# Reading a minibinder interface with a DUF1653 protein

The target is a DUF1653 domain-containing protein from Acetobacter.

Target sequence: MKERFKVAIPPQAVEHLFIMNTHAQNMIDTTTPEHPRPGLYRHYKGGLYTVICVGRHSETEEWLVTYRSEALGSYWVRPLSMWQEHVNGTPRFTFIE

Starting minibinder, 80 residues: SPSPPVRKALAIGQDALDHADDDSPAAARQRRRLALRQLLRVPAELRAEAIEILERGAEELRKGGSSSSGIREVIRELRQ

Modelled complex:
């Protein structure tokens, strides 16, 4: 079972329920769809890629996956929807470790 | 099992195959530059084997209807 990404709590530290409740009332919706966990993945055509993190585009609000090509050593970004899609019934990326 | 330079060429060819239908032209150019940088570190005596592997990848792209011009450009640079 994949671990779920949890809603971020403001960096002021969660020291009081009152503070958390106030921030929750003022926060933009931070609930996220299930995100790929960081780690090594295999592309369905065979290549190896490491997910670093998932972020939100500040202007379009699109969710984006930041990953590293293990072959090239370079970092790339693609939409979460494309990371998670199935190609002819096969996941485009499958978690390894 | 394949030598480390051969494994690297295989991995780079696979990266090209994985992205053949997804890359913008700018991304494809950057992947080529990065691939060439990595492949130029292959000892000269092993480059012929690496080139053969990349030639197979280029042919797989062509047969699948994807552009192979980028990988062929990398091969051309390696032969110089």
């Amino acid at each position: 079972m994949k671990e779920r990404f949890k809603v971020a709590i403001p960096p002021q530290a969660v020291e009081h329920l009152f503070i958390m409740n106030t921030h929750a009332q003022n926060m933009i919706d931070t609930t996220t769809p299930e995100h790929p966990r960081p780690g090594l993945y295999r592309h369905y055509k065979g290549g190896l890629y490491t997910v670093i993190c998932v972020g939100r585009h500040s202007e379009t609000e699109e969710w984006l996956v930041t990953y590293r090509s293990e072959a090239l050593g370079s970092y790339w970004v693609r939409p979460l929807s494309m990371w998670q899609e199935h190609v002819n019934g096969t996941p485009r990326f499958t978690f390894i470790e | 099992s394949p030598s480390p330079p051969v494994r690297k060429a295989l991995a780079i060819g696979q990266d090209a195959l994985d992205h053949a239908d997804d890359d913008s032209p700018a991304a494809a150019r950057q992947r080529r530059r990065l691939a060439l940088r990595q492949l130029l570190r292959v000892p000269a005596e092993l480059r012929a084997e690496a080139i053969e592997i990349l030639e197979r990848g280029a042919e797989e792209l062509r047969k699948g209807g994807s552009s192979s011009s980028g990988i062929r450009e990398v091969i051309r640079e390696l032969r110089q």

All structures and binding outcomes here come from computation, and none has been measured.

## The first helix

The binder's His19 rests against target Tyr49 and hydrogen-bonds to target Tyr67. Would His19Phe tighten or loosen the grip?

Loosen it greatly, the prediction says, and no reliable bound arrangement emerges. Phenylalanine keeps a ring but lacks histidine's nitrogens, which suggests that this site needs a polar partner. The starting design remains the parent sequence, the best so far and the base for the next variant.

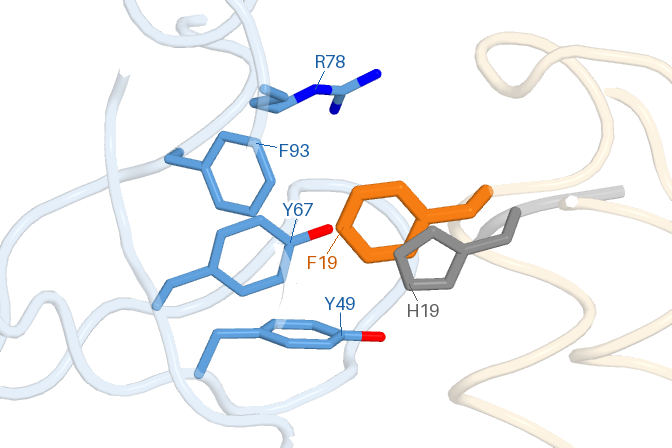
His19Phe beside target Tyr49, Tyr67, Arg78 and Phe93, with the old side chain gray, the new one orange and target residues blue. Only one of the repeated predictions is pictured each time, with dashes for its possible hydrogen bonds; the text follows the consensus of the predictions, so the two can differ.

Binder Leu17 only grazes target Lys45. How does Leu17Ile compare with the parent sequence?

It is predicted to outperform it, and the edit is carried forward. Ile17 also just brushes Lys45, while binder Asp22 loses its salt bridge to target Arg78. These contacts do not explain the gain.

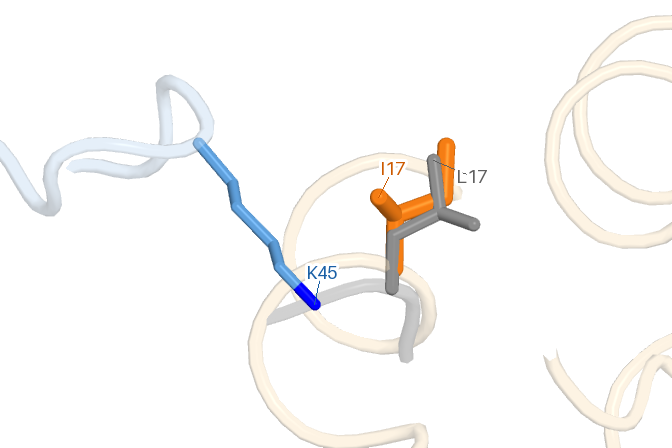
Leu17Ile next to target Lys45.

Binder Ala11 sits against target Ala71, and Ile12 lightly touches target Ala71 and Leu72. Binder Asp15 hydrogen-bonds to target Tyr49 and Ser69 and leans on Leu72. Is there any binding penalty from Ala11Met/Ile12Leu/Asp15Ile?

Yes, a large predicted penalty, and the binder can no longer be placed with confidence. Isoleucine cannot accept hydrogen bonds from the two target hydroxyls, a plausible cause, although the other edits may contribute.

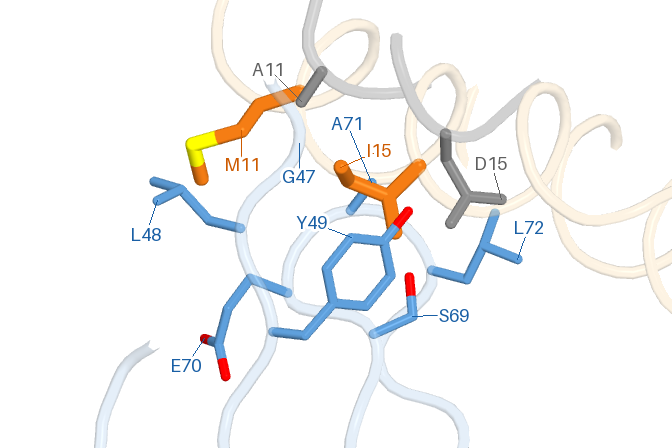
Asp15Ile and Ala11Met laid onto the parent sequence's pose, near target Tyr49, Ser69, Ala71 and Leu72.

## In and around the contact surface

Neither Ala16 in the binder's first helix nor Val42 in a binder loop makes lasting contact with the target. Is Ala16Leu/Val42Met worth synthesizing for tighter binding?

Yes, likely so: predicted binding improves greatly, and both edits join the parent sequence. Neither new residue holds the target. However, binder Ile12 settles onto target Ala71 and Leu72, and Asp15 onto target Tyr49, while binder Arg31 and Leu34 leave Leu72. The larger side chains may adjust the binder's own packing, though their separate roles are unknown.

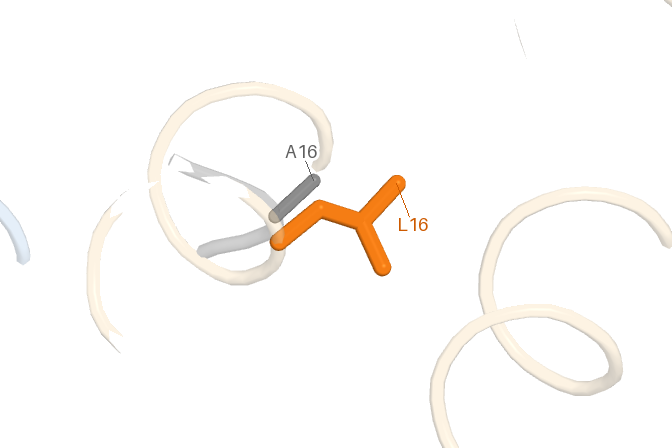
Ala16Leu, with no target residue close enough to be drawn.

Binder Leu10 has no stable target contact, Asp22 forms salt bridges with target Arg78 and Arg92, and Gln30 lies against target Trp76. Should Leu10Arg/Asp22Thr/Gln30Glu be considered a gain-of-binding variant?

No, it is predicted to bind far more weakly. Arg10 stays off the target, Glu30 keeps the Trp76 contact, and Thr22 hydrogen-bonds to Arg78 and touches target Met82. Both salt bridges at position 22 disappear, as does one from binder Asp21 to target Lys45. This combined loss of charge pairing may matter, but no single edit can be blamed.

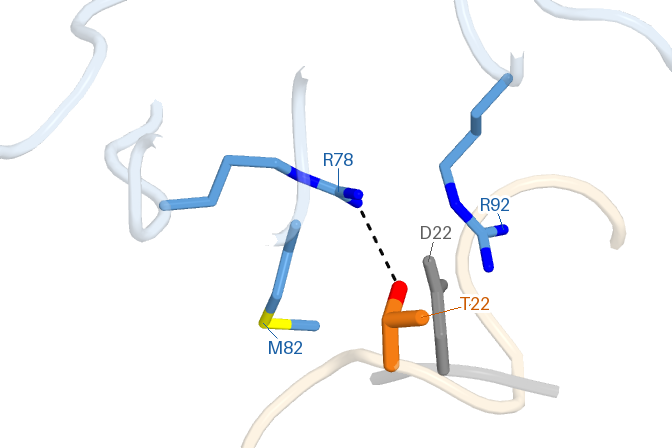
Asp22Thr among target Arg78, Met82 and Arg92.

Binder Ile12 nestles against target Ala71 and Leu72. Would Ile12Met tighten or loosen the hold?

Loosen it, according to the model. Met12 reaches the same residues, but binder Lys8 loses its hydrogen bond to the Ala71 backbone, and binder Leu34 leaves target Trp76. New packing elsewhere apparently does not compensate. The compact, branched isoleucine may seat this end of the helix better than flexible methionine.

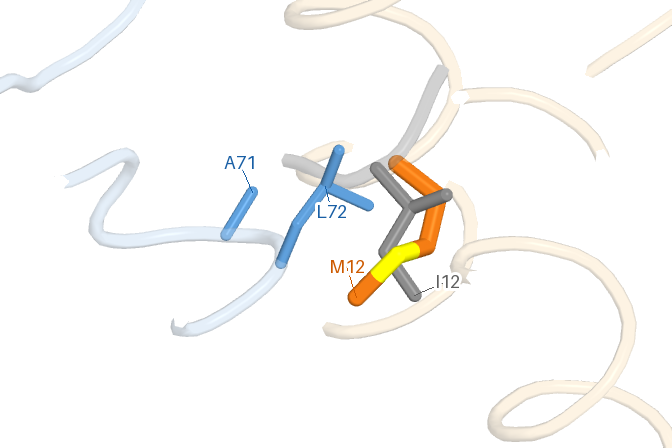
Ile12Met against target Ala71 and Leu72.

Binder Leu10 and Gly64, the latter in the third helix, make no persistent target contact, while Gln30 touches target Trp76. How does Leu10Arg/Gln30Glu/Gly64Glu measure up to the parent sequence?

It comes out ahead in predicted binding, and all three edits are kept. Arg10 remains away from the target, Glu30 stays on Trp76, and Glu64 forms a salt bridge with target Lys45. Binder Asp21 switches from Lys45 to target Arg92. The extra acid plausibly lets the binder engage both basic residues, though its effect is not isolated.

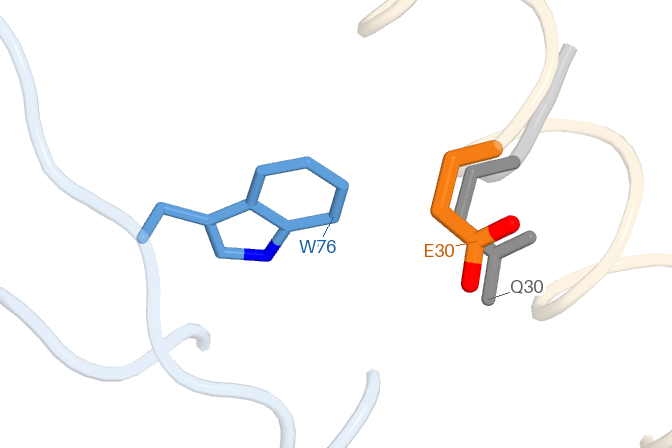
Gln30Glu beside target Trp76.

## The polar center and its flanks

Binder Asp18 packs against target His43 and Tyr49 and hydrogen-bonds to both, as well as to the target Gly47 backbone. Binder Arg31 lies on target Trp76, and Glu64 pairs with target Lys45. Does Asp18Ser/Arg31Val/Glu64Trp carry a binding penalty?

Yes, a heavy one is predicted. Ser18 keeps the bonds to His43 and Gly47 but not the one to Tyr49. Val31 still touches Trp76, and Trp64 packs against Lys45 without pairing with its charge. Removing both carboxylates probably weakens the polar network.

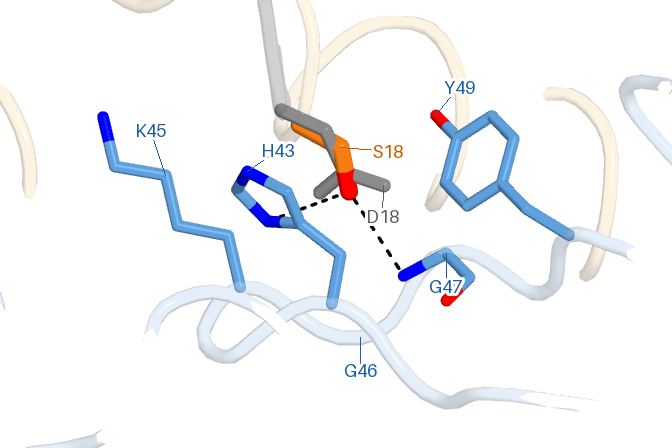
Asp18Ser with target His43, Lys45, Gly46, Gly47 and Tyr49.

Binder Gln14 hydrogen-bonds to the target Lys45 backbone and touches target Gly46. Binder His19 engages target Tyr49 and Tyr67, and Arg31 rests on target Trp76. Is Gln14Arg/His19Asn/Arg31Phe worth making if the goal is tighter binding?

No, it is expected to bind far worse. Arg14 loses the backbone bond, Asn19 bonds to Tyr49 in place of Tyr67, and binder Asp22 loses its salt bridge to target Arg78. Phe31 covers target Leu72 as well as Trp76, but the added hydrophobic contact seems unable to offset the polar losses.

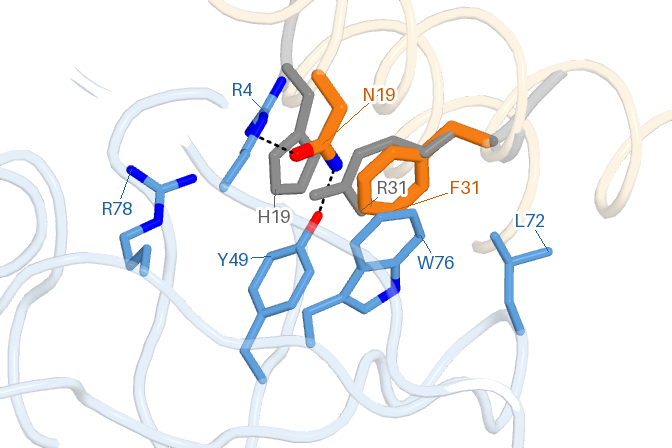
His19Asn and Arg31Phe near target Tyr49, Leu72, Trp76 and Arg78, with the old binder laid onto the new pose.

In the binder's loop, Asp22 pairs with target Arg78 and Arg92 and touches target Met82, but sits near the like charge of target Glu85. Its neighbor Asp23 has no regular target partner. Does Asp22Thr/Asp23Glu count as a gain-of-binding variant?

No, predicted binding is about the same, and the parent sequence stays. Thr22 only skims Arg78, Met82 and Arg92, Glu23 remains unengaged, and binder Asp21 loses its bridge to Arg92. Relief from Glu85 repulsion may balance the lost attraction. Asp22 therefore looks dispensable in this background.

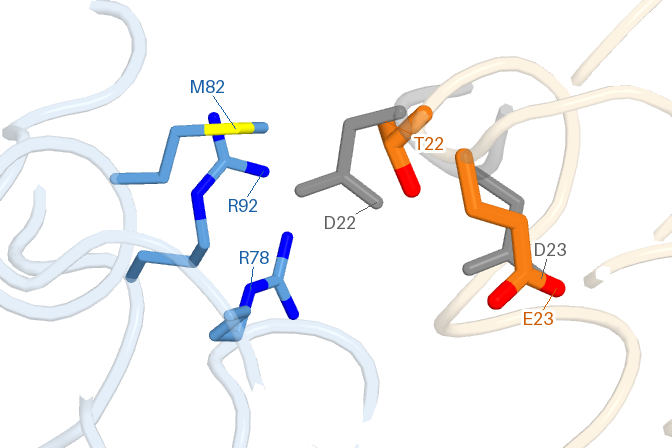
Asp22Thr and Asp23Glu near target Arg78, Met82 and Arg92.

Binder Glu30 leans on target Trp76, while binder Ala35 and Leu61 just brush target Leu72 and Lys45, respectively. Would Glu30Val/Ala35Leu/Leu61Asp tighten or loosen the grip?

Loosen it sharply, by prediction. Val30 loses Trp76, Leu35 makes only glancing contacts, and Asp61 gains a salt bridge to Lys45. Meanwhile, binder Lys8 and Ile12 lose their contacts with target Ala71, and Gln14 its packing with target Gly46. One reading is that a new charge pair cannot make up for a less well seated first helix.

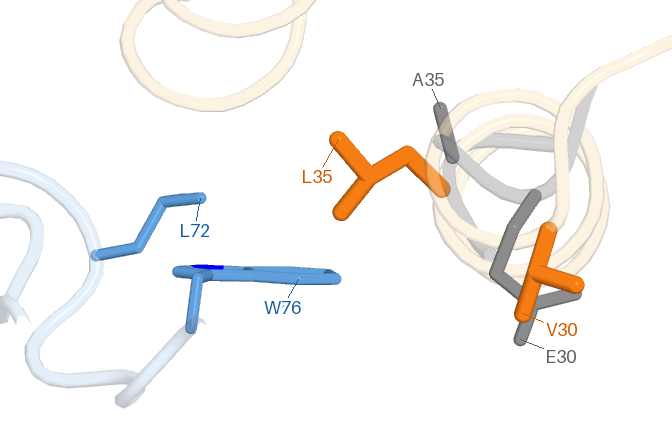
Ala35Leu and Glu30Val near target Leu72 and Trp76, with the old binder laid onto the new pose.

## Around target His43 and Tyr49

Binder Asp18 hydrogen-bonds to target His43, Gly47 and Tyr49, His19 bonds to target Tyr67, and Asp22 pairs with target Arg78 and Arg92. Is there a binding cost to Asp18Leu/His19Val/Asp22Gln?

Yes, the computed cost is large. Leu18 packs against target His43 and Lys45, and Val19 against Tyr49, but neither side chain can hydrogen-bond. Binder Glu64 also loses its bridge to Lys45. Gln22 bonds to target Arg78, Glu85 and Arg92, which apparently cannot replace the central hydrogen bonds.

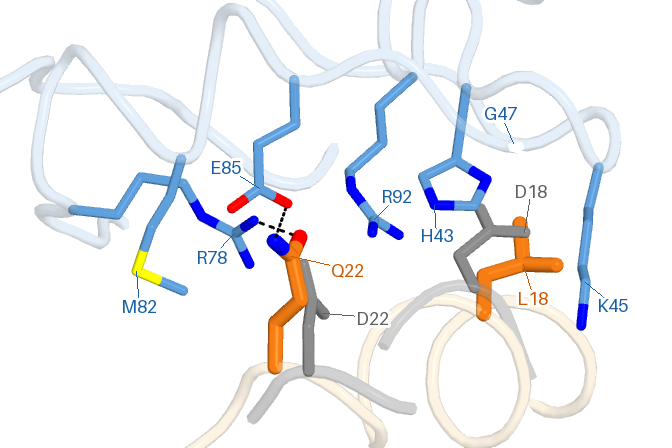
Asp18Leu and Asp22Gln with target His43, Lys45, Arg78, Glu85 and Arg92.

Binder Asp18 links target His43, Gly47 and Tyr49 through hydrogen bonds. Is Asp18Thr alone worth synthesizing for a stronger hold?

No, its predicted binding is far weaker. Thr18 touches target His43 and Lys45 and bonds to the target Gly46 backbone, but the original hydrogen bonds are gone. Binder His19 also trades its bond to target Tyr67 for bonds to Tyr49 and Arg78. This single edit suggests that polarity is not enough, and that the site needs aspartate's charge or shape.

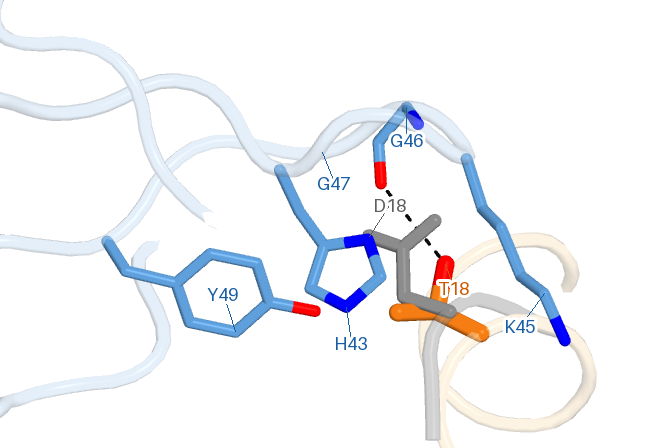
Asp18Thr beside target His43, Lys45, Gly46, Gly47 and Tyr49.

Binder His19 rests on target Tyr49 and bonds to target Tyr67, while binder Asp21 pairs with target Arg92. Should His19Asn/Asp21Trp be classed as a gain of binding?

No, it loses binding in the model. Asn19 hydrogen-bonds to target Tyr49 and Arg78 but gives up the ring packing and the Tyr67 bond. Trp21 finds no lasting partner. Either the missing histidine ring or the missing salt bridge could account for the decline.

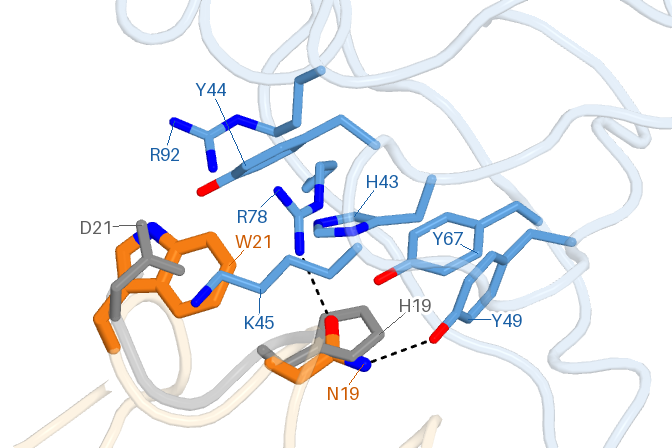
His19Asn and Asp21Trp with nearby target residues, including Tyr49, Tyr67, Arg78 and Arg92.

## Across the first and second helices

Binder Asp23 makes no sustained target contact, and Arg31 lies along target Trp76. Would Asp23Leu/Arg31Gln make the grip tighter or looser?

Looser, the prediction indicates. Leu23 grazes target Arg78 and Gln31 keeps the Trp76 contact. Elsewhere, hydrogen bonds from binder Asp18 to target His43 and from binder His19 to target Tyr67 are lost, along with binder Asp21's bridge to target Arg92. The harm may thus be indirect.

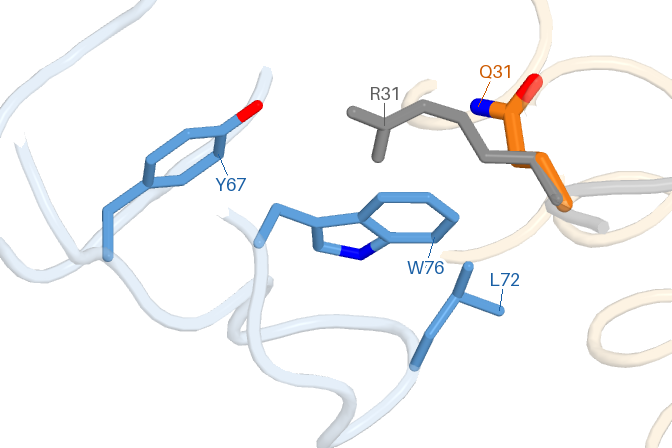
Arg31Gln near target Tyr67, Leu72 and Trp76.

Binder Ala11 meets target Ala71, Asp18 bonds to target His43, Gly47 and Tyr49, and Ala27 scarcely reaches target Trp76. How does Ala11Ile/Asp18Leu/Ala27Ile fare against the parent sequence?

It is predicted to underperform by a wide margin, with no dependable placement on the target. Losing Asp18 is a likely cause, given the other variants at that position, and the bulkier isoleucines may add crowding.

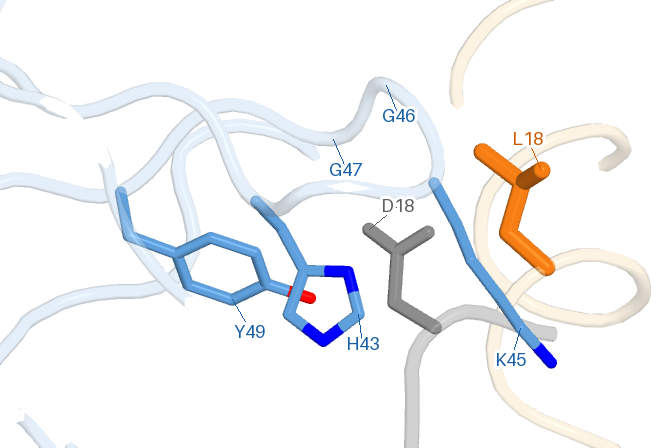
Asp18Leu near target His43, Lys45, Gly46, Gly47 and Tyr49.

Binder Asp15 hydrogen-bonds to target Tyr49 and Ser69, Arg31 contacts target Trp76, and Ala35 lightly meets target Leu72. Does Asp15Leu/Arg31Tyr/Ala35Leu bring any binding penalty?

Yes, a severe one is predicted, and the modelled complex is too uncertain for its contacts to be read. Both variants that make position 15 hydrophobic end this way. That points to a need for its hydrogen bonds, although neither changes Asp15 alone.

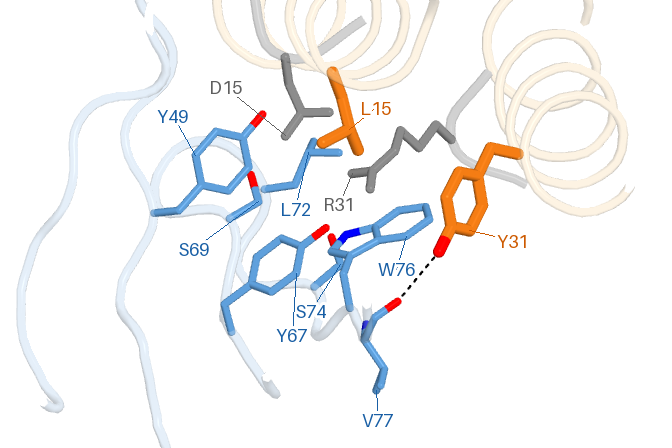
Asp15Leu and Arg31Tyr with target residues including Tyr49, Ser69, Leu72 and Trp76.

Binder Asp18 holds target His43, Gly47 and Tyr49, and binder Leu34 sits on target Trp76. Would Asp18Gly/Leu34Arg be worth making for tighter binding?

No, it is expected to bind much worse. Gly18 keeps only a backbone hydrogen bond to His43, and Arg34 lies against target Ser74 instead of Trp76. Glycine removes the carboxylate and tends to destabilize helices, so it plausibly contributes, as may the lost leucine packing.

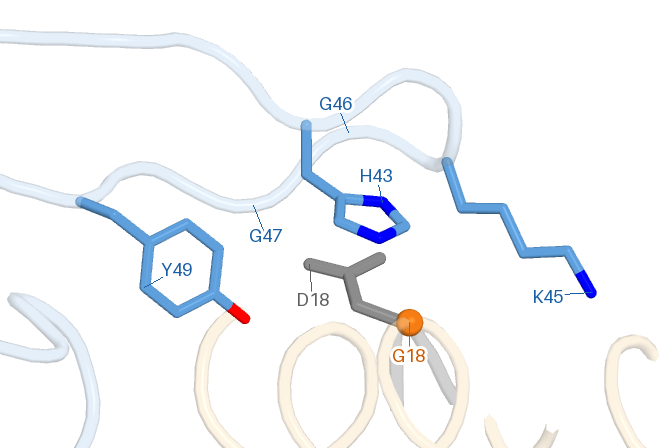
Asp18Gly beside target His43, Lys45, Gly46, Gly47 and Tyr49.

## The whole interface

The best design overall carries Leu10Arg/Ala16Leu/Leu17Ile/Gln30Glu/Val42Met/Gly64Glu. It is predicted to bind far better than the start, with a confidently modelled interface.

Final sequence: SPSPPVRKARAIGQDLIDHADDDSPAAARERRRLALRQLLRMPAELRAEAIEILERGAEELRKEGSSSSGIREVIRELRQ

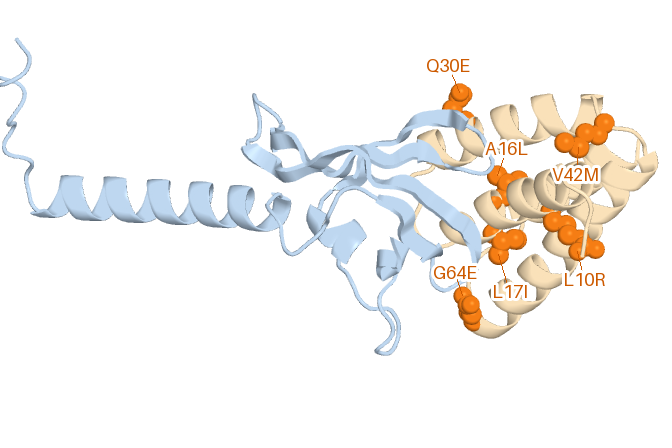
The final complex, with the target pale blue, the binder pale orange and side chains that differ from the start as orange spheres.

The predictions favor a polar center on the binder's first helix: Asp15 for target Tyr49 and Ser69, Asp18 for target His43, Gly47 and Tyr49, and His19 for target Tyr49 and Tyr67. Single edits support the choices at 18 and 19, while the case for Asp15 rests on combined edits.

Beside this center, they favor a small Ala11 and a branched Ile12 at the target's Ala71 and Leu72 patch, with binder Lys8 and Gln14 bonding to the target backbone. Binder Glu30, Arg31 and Leu34 supply side chains long enough to cover target Trp76. At the edges, acids at binder positions 21, 22 and 64 meet the target's basic Lys45, Arg78 and Arg92, although Asp22 appears replaceable. Binder Ile17 and the Leu16 and Met42 pair are favored despite little or no direct contact.

The predictions argue against replacing Asp18, making position 15 or 19 hydrophobic, placing methionine at 12, or gaining peripheral contacts at the expense of the central hydrogen bonds.